Reading a nanobody interface on ribosomal protein uL23

A phenylalanine sits in a helix of the large ribosomal subunit protein uL23, offering its ring to an approaching binder. The same site includes a strand bearing a proline and a helical stretch near the C-terminus, and it mixes hydrophobic side chains with charged ones.

The target sequence is: MEARDILRKPIVTEKTMALLEDNKYSFLVDIKANKSEIKKAVEQIFKVKVEKVNTLIVKGKPKRVRNSVGRTSDVKKAIVKLREGDKIELFEGI

The starting nanobody is: EVQLVESGGGLVQAGGSLRLSCVASGITVEDAIMAWYRQPPGNERDWVATIWDGLLFYADSVKGRFTVSRDNAKNTLYLQMNSLEPEDTATYYCWDYWNKIWGQGTLVTVSS

Predicted structure:
Amino acid sequence: MEARDILRKPIVTEKTMALLEDNKYSFLVDIKANKSEIKKAVEQIFKVKVEKVNTLIVKGKPKRVRNSVGRTSDVKKAIVKLREGDKIELFEGI
Amino acid sequence: EVQLVESGGGLVQAGGSLRLSCVASGITVEDAIMAWYRQPPGNERDWVATIWDGLLFYADSVKGRFTVSRDNAKNTLYLQMNSLEPEDTATYYCWDYWNKIWGQGTLVTVSS
């Protein structure tokens, strides 16, 4: 699985921005991606060294669709801790 | 082969506007993580803005003045620069995070 297929988008919330103080960056990732693949993808794309990856799966939410209830897709979130001194610049401008 | 070509730079007065273009080949801009950087004369290259999956991120120094957009049909990334200040004088580069490719840059000079 290629790096660009693994990292879907950054997760930007008040909670994830607070984690930047601990050098932790949050991403939405492909649900099939494992921690090792996520580590490699982040290191390749951003030229950083990853110390730790934590993942969790967030279940889809109910949503109304005309006389019925559907669900949003399940998603996988990753919290990636970088080596001290490494950073991902795009999060600094949020 | 991946290539990025910036254009649209020039001389503009303070308070003016310019739009930069980055035409890409060998990648699909819609699917890429792409950025604008700038290198002021005699200084290091600074991050300006990033587009990732349609989300836009800006350095604090340019928020509210610069806008990133793209035209997927033309495979082109844009940087609209408004309310330009002399401090915005730099060579502007587009960057592809996936392939680690820079363009050749386009010079922007903002006179007071």

Residues are numbered sequentially along each chain, not by an antibody convention. All structures and outcomes here are predictions from a structural model, plausible but untested by experiment. At the start, the binder's CDR2 covers the target's strand around Pro10 and reaches Phe46 and Leu90, CDR3 lies against the Phe46 helix and the N-terminal helix, and framework residues meet the C-terminal stretch. Each mutant is made from the running best, initially this starting design.

We begin with Phe57→Leu in CDR2, where the phenylalanine rests against target Pro10, Val12, Leu90 and Ile94. Predicted binding for this mutant shows a loss relative to the running best. No reliable bound arrangement emerges, so any reason is an inference: leucine may be too small to bridge the strand and the C-terminal stretch. Phe57 stays.

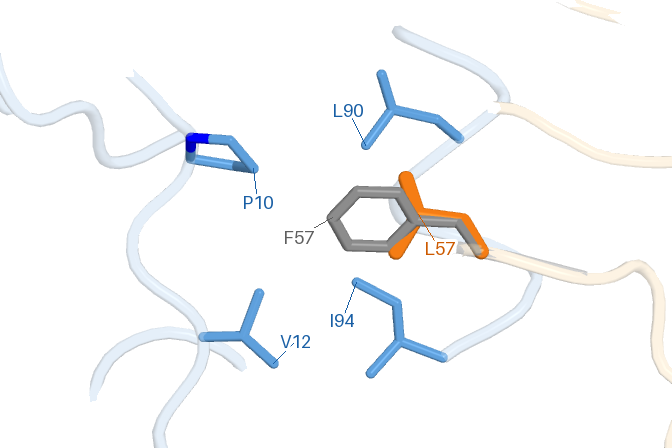
Phe57→Leu laid onto the earlier pose, with the old side chain gray, the new one orange, and target Pro10, Val12, Leu90 and Ile94 blue. Dashes in these pictures mark polar contacts in a single prediction; some don't hold up in repeat predictions, and the text doesn't count them.

The next mutant pairs Gly54→Asp with Leu55→Tyr, both in CDR2. The glycine has no lasting target contact, while the leucine touches target Pro10. When these swaps are introduced, predicted binding improves. Asp54 also makes no steady contact, but Tyr55 covers target Val12 as well as Pro10. Elsewhere, binder Tyr37 loses its hydrogen bond to target Glu89, and binder Trp52 leaves target Leu90. Broader packing by the ring may outweigh those losses, although neither swap can be credited alone. Both are carried forward.

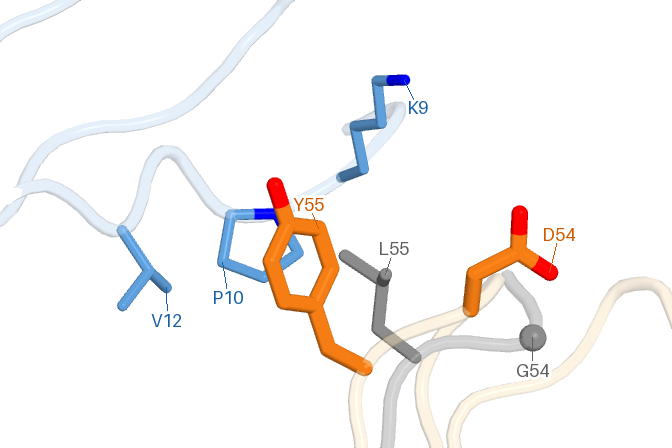
Gly54→Asp and Leu55→Tyr beside target Lys9, Pro10 and Val12.

On this new background comes Phe57→Leu, with the ring now touching target Val12, Leu90 and Ile94. Modelled binding deteriorates sharply. The mutant cannot be placed with confidence, which suggests that the nearby Tyr55 does not make up for the missing ring.

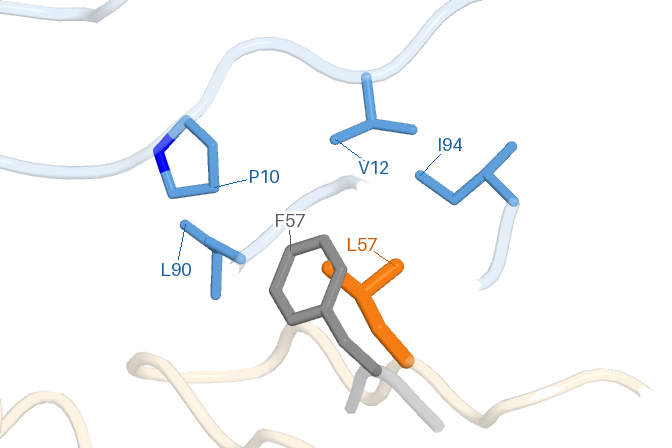
Phe57→Leu with target Pro10, Val12, Leu90 and Ile94.

Now consider Trp52→Tyr in CDR2. The tryptophan lies against target Arg8, Lys9, Pro10, Phe27 and Phe46, and hydrogen-bonds to the Arg8 backbone. The swap yields a binder expected to grip the target far less firmly than the running best. Its contacts are uncertain, but tyrosine probably cannot match the indole's breadth or put a hydrogen-bond donor in the same place.

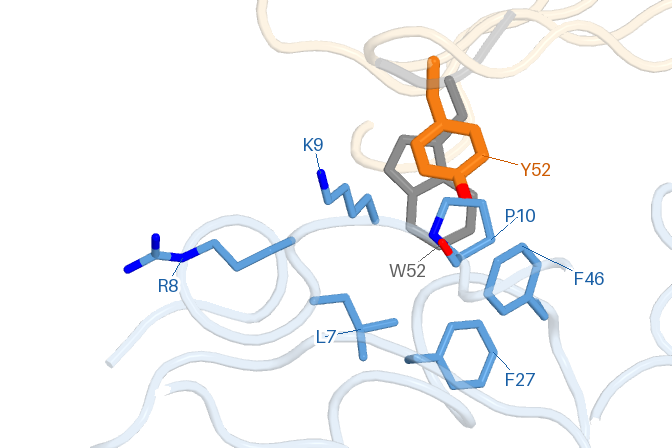
Trp52→Tyr laid onto the earlier pose, among target Leu7, Arg8, Lys9, Pro10, Phe27 and Phe46.

In CDR3, Tyr97→Pro replaces a ring that leans on target Ile45 and Phe46. Judged against the running best, this mutant's predicted hold is much looser, and no dependable complex forms in the model. Proline removes the aromatic surface and restricts the backbone, and either change could unsettle the loop.

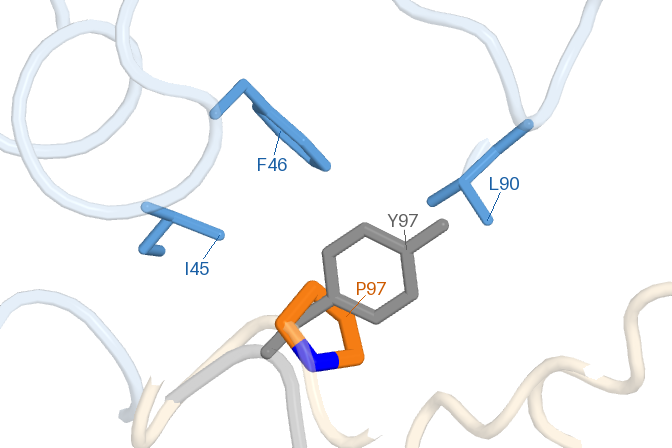
Tyr97→Pro near target Ile45, Phe46 and Leu90.

Trp52→Met and Tyr55→Glu come together, changing the binder's indole against the target strand, Phe27 and Phe46, and its ring over target Pro10 and Val12. The computed result is a large loss of binding relative to the running best. With no trustworthy pose, we cannot divide the blame. Methionine lacks the indole's hydrogen-bond donor, and glutamate would bring a charge to a nonpolar patch.

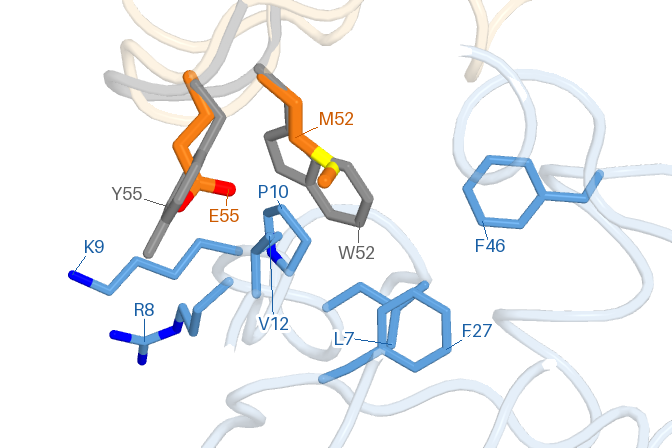
Trp52→Met and Tyr55→Glu laid onto the earlier pose, with target Leu7 through Pro10, Val12, Phe27 and Phe46.

Tyr58→Arg alters a CDR2 residue that only grazes target Gly93. With this swap in the running best, predicted binding is improved. Arg58 forms a backbone-to-backbone hydrogen bond with Gly93, and binder Tyr97 gains contact with target Leu90. Notice that the new bond does not use arginine's charged group, so the swap may work by letting the main chain settle closer. Arg58 is kept.

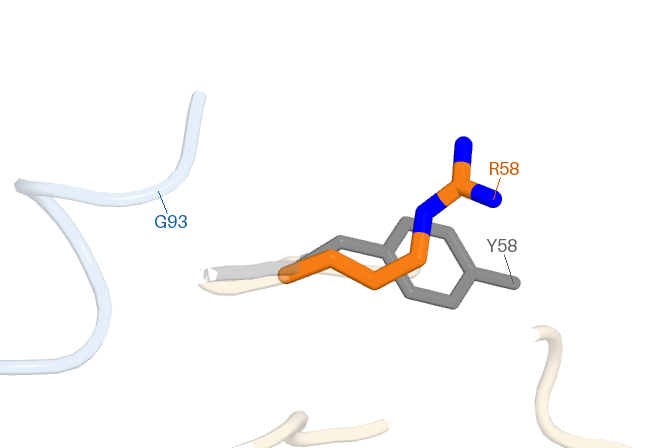
Tyr58→Arg beside target Gly93.

Take Trp52→Ile together with Lys100→Arg. The tryptophan touches target Leu7 through Pro10, Phe27 and Phe46, while the CDR3 lysine hydrogen-bonds to the backbone of target Gln44. Binding after these swaps is predicted to deteriorate greatly, with no clear placement on the target. Losing the indole is the more drastic chemical change and fits the other results at position 52, but the arginine's share is unknown.

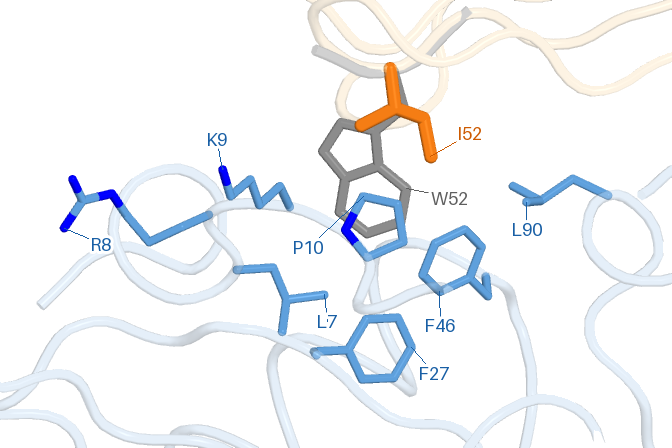
Trp52→Ile laid onto the earlier pose, with target Leu7 through Pro10, Phe27, Phe46 and Leu90.

Phe57→Leu is now tried with Arg58 present, where the ring contacts target Pro10, Leu90, Phe91 and Ile94. It yields a binder modelled to grip far less firmly than the running best, again without a settled pose. Agreement across backgrounds strengthens the inference that leucine cannot fill this hydrophobic space.

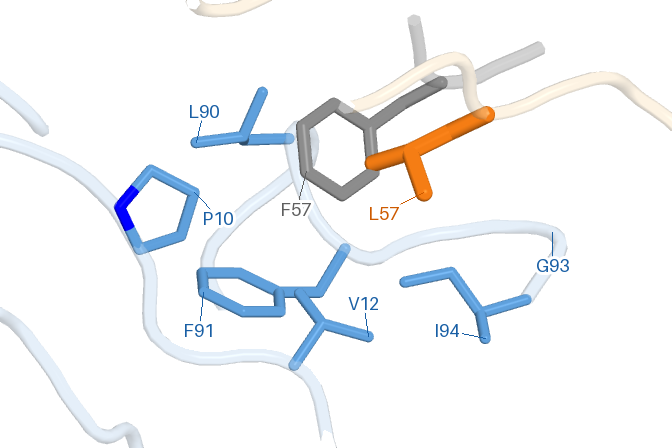
Phe57→Leu among target Pro10, Val12, Leu90, Phe91, Gly93 and Ile94.

Tyr97→Trp enlarges the CDR3 ring that now touches target Ile45, Phe46 and Leu90. Against the running best, the mutant's computed hold is far looser. Its contacts cannot be assigned, but aromatic character alone seems insufficient, and the indole may be the wrong shape for this spot.

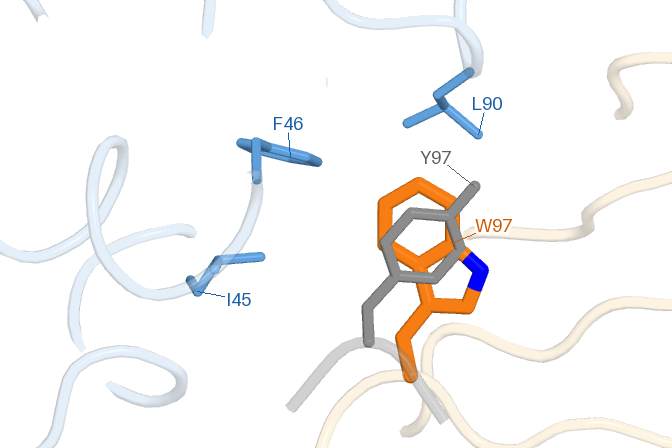
Tyr97→Trp with target Ile45, Phe46 and Leu90.

Tyr97→Lys exchanges the same ring, on the same target patch, for a flexible, charged chain. Predicted binding shows a large loss relative to the running best, and the bound arrangement is unresolved. Lysine offers no flat face, and its charge would be costly to bury. Together with proline and tryptophan, it points to a need for a ring of about tyrosine's size.

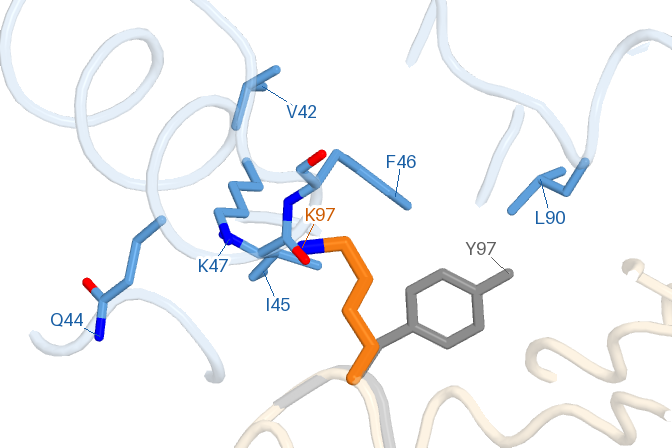
Tyr97→Lys laid onto the earlier pose, near target Val42, Gln44 through Lys47, and Leu90.

Phe57→Trp puts a larger ring where phenylalanine meets target Pro10, Leu90, Phe91 and Ile94. When it is introduced, modelled binding is greatly weakened, and no convincing complex results. Since leucine also fares poorly, this space appears to select for shape as well as hydrophobicity.

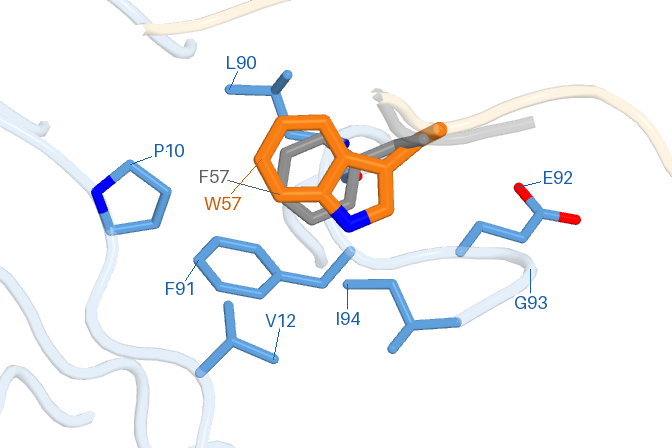
Phe57→Trp with target Pro10, Val12 and Leu90 through Ile94.

In CDR1, Ile33→Leu changes a residue that just brushes target Ile45 and Phe46. Predicted binding improves after this swap. Leu33 sits against Phe46, while in CDR3 Trp98 gains contact with target Leu7, Asn99 hydrogen-bonds to target Arg4, and Tyr97 loses target Leu90. Moving the side chain's branch one carbon outward may give a better fit to the ring and let CDR3 adjust. Leu33 joins the running best.

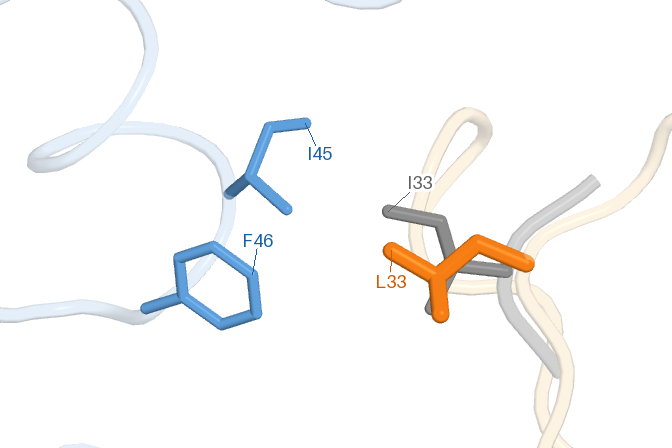
Ile33→Leu beside target Ile45 and Phe46.

Thr50→Ile modifies a CDR2 residue in contact with target Leu90. The resulting binder is expected to grip much less firmly than the running best, and its position on the target is uncertain. A hydrophobic neighbour does not guarantee room for a larger side chain: isoleucine may crowd the interface, or the threonine hydroxyl may help shape the binder.

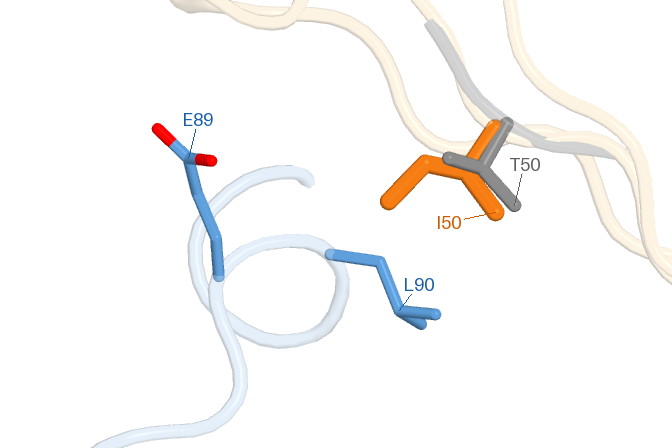
Thr50→Ile laid onto the earlier pose, near target Glu89 and Leu90.

Leu33→Arg replaces the CDR1 leucine resting on target Phe46. Judged against the running best, its predicted hold is far looser. There is no reliable pose to inspect, but a long, charged side chain probably suits this nonpolar contact poorly.

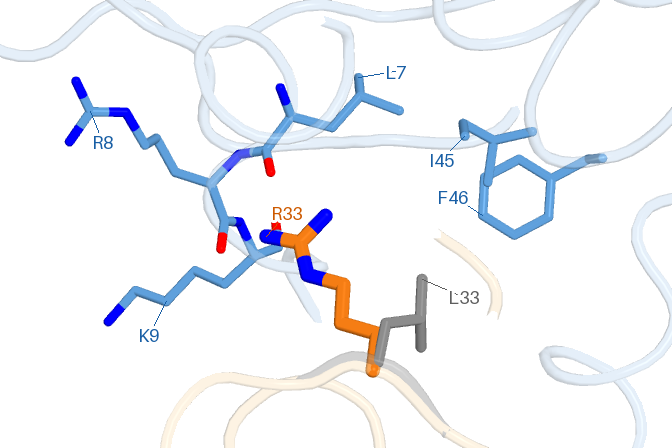
Leu33→Arg laid onto the earlier pose, with target Leu7, Arg8, Lys9, Ile45 and Phe46.

Leu33→Val and Asn99→Leu together change the residue against target Phe46 and the hydrogen-bond partner of target Arg4. The computed result is a large loss of binding relative to the running best, with no well-defined complex. Valine may fall short of the ring, and leucine's side chain cannot hydrogen-bond, but the two effects are not separated.

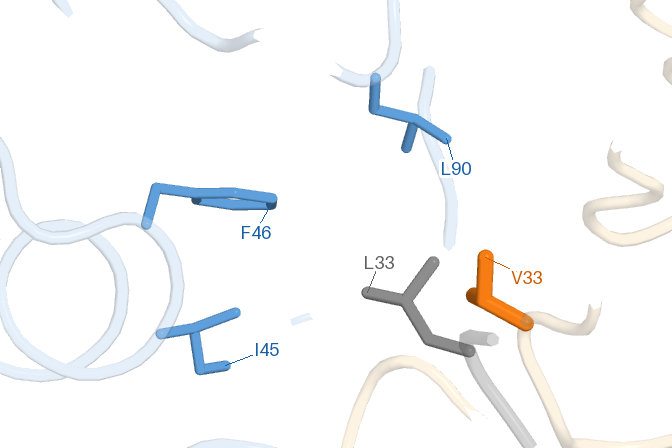
Leu33→Val near target Ile45, Phe46 and Leu90.

The overall best design carries Ile33→Leu, Gly54→Asp, Leu55→Tyr and Tyr58→Arg. It is predicted to bind far better than the start, and its interface is modelled with confidence.

Its sequence is: EVQLVESGGGLVQAGGSLRLSCVASGITVEDALMAWYRQPPGNERDWVATIWDDYLFRADSVKGRFTVSRDNAKNTLYLQMNSLEPEDTATYYCWDYWNKIWGQGTLVTVSS

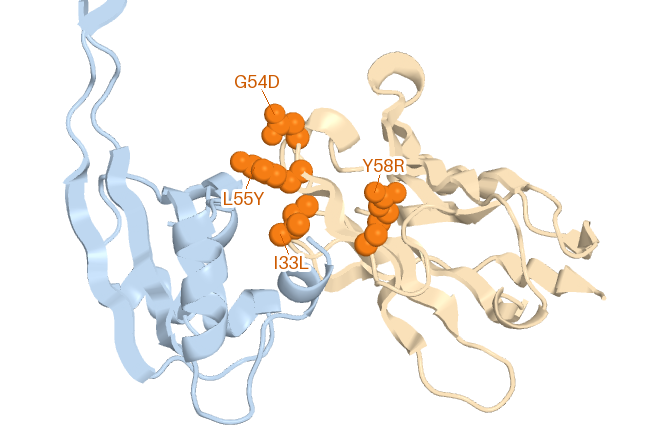
The whole final complex, with the target pale blue, the binder pale orange, and side chains that differ from the start as orange spheres.

For this target, the predictions favor a binder with closely fitted aromatic side chains: tryptophan at 52 against the target's Pro10 strand, Phe27 and Phe46; phenylalanine at 57 between that strand and the C-terminal hydrophobic residues; and tyrosine at 97 on target Ile45 and Phe46. Around these, they favor leucine at 33 against target Phe46, threonine over isoleucine at 50 beside target Leu90, and tyrosine at 55 over target Pro10 and Val12, a gain seen only together with Asp54. Binder Trp47 and Trp98 add packing, though neither is varied.

At the edges, the favored design uses Arg58, Lys63 and Lys100 for hydrogen bonds to the target backbone, and Asn99 for one to target Arg4. Of these, only Arg58 is tested alone. The predictions argue against shrinking the central rings, enlarging those at 57 and 97, or placing a charge against the target's hydrophobic patches.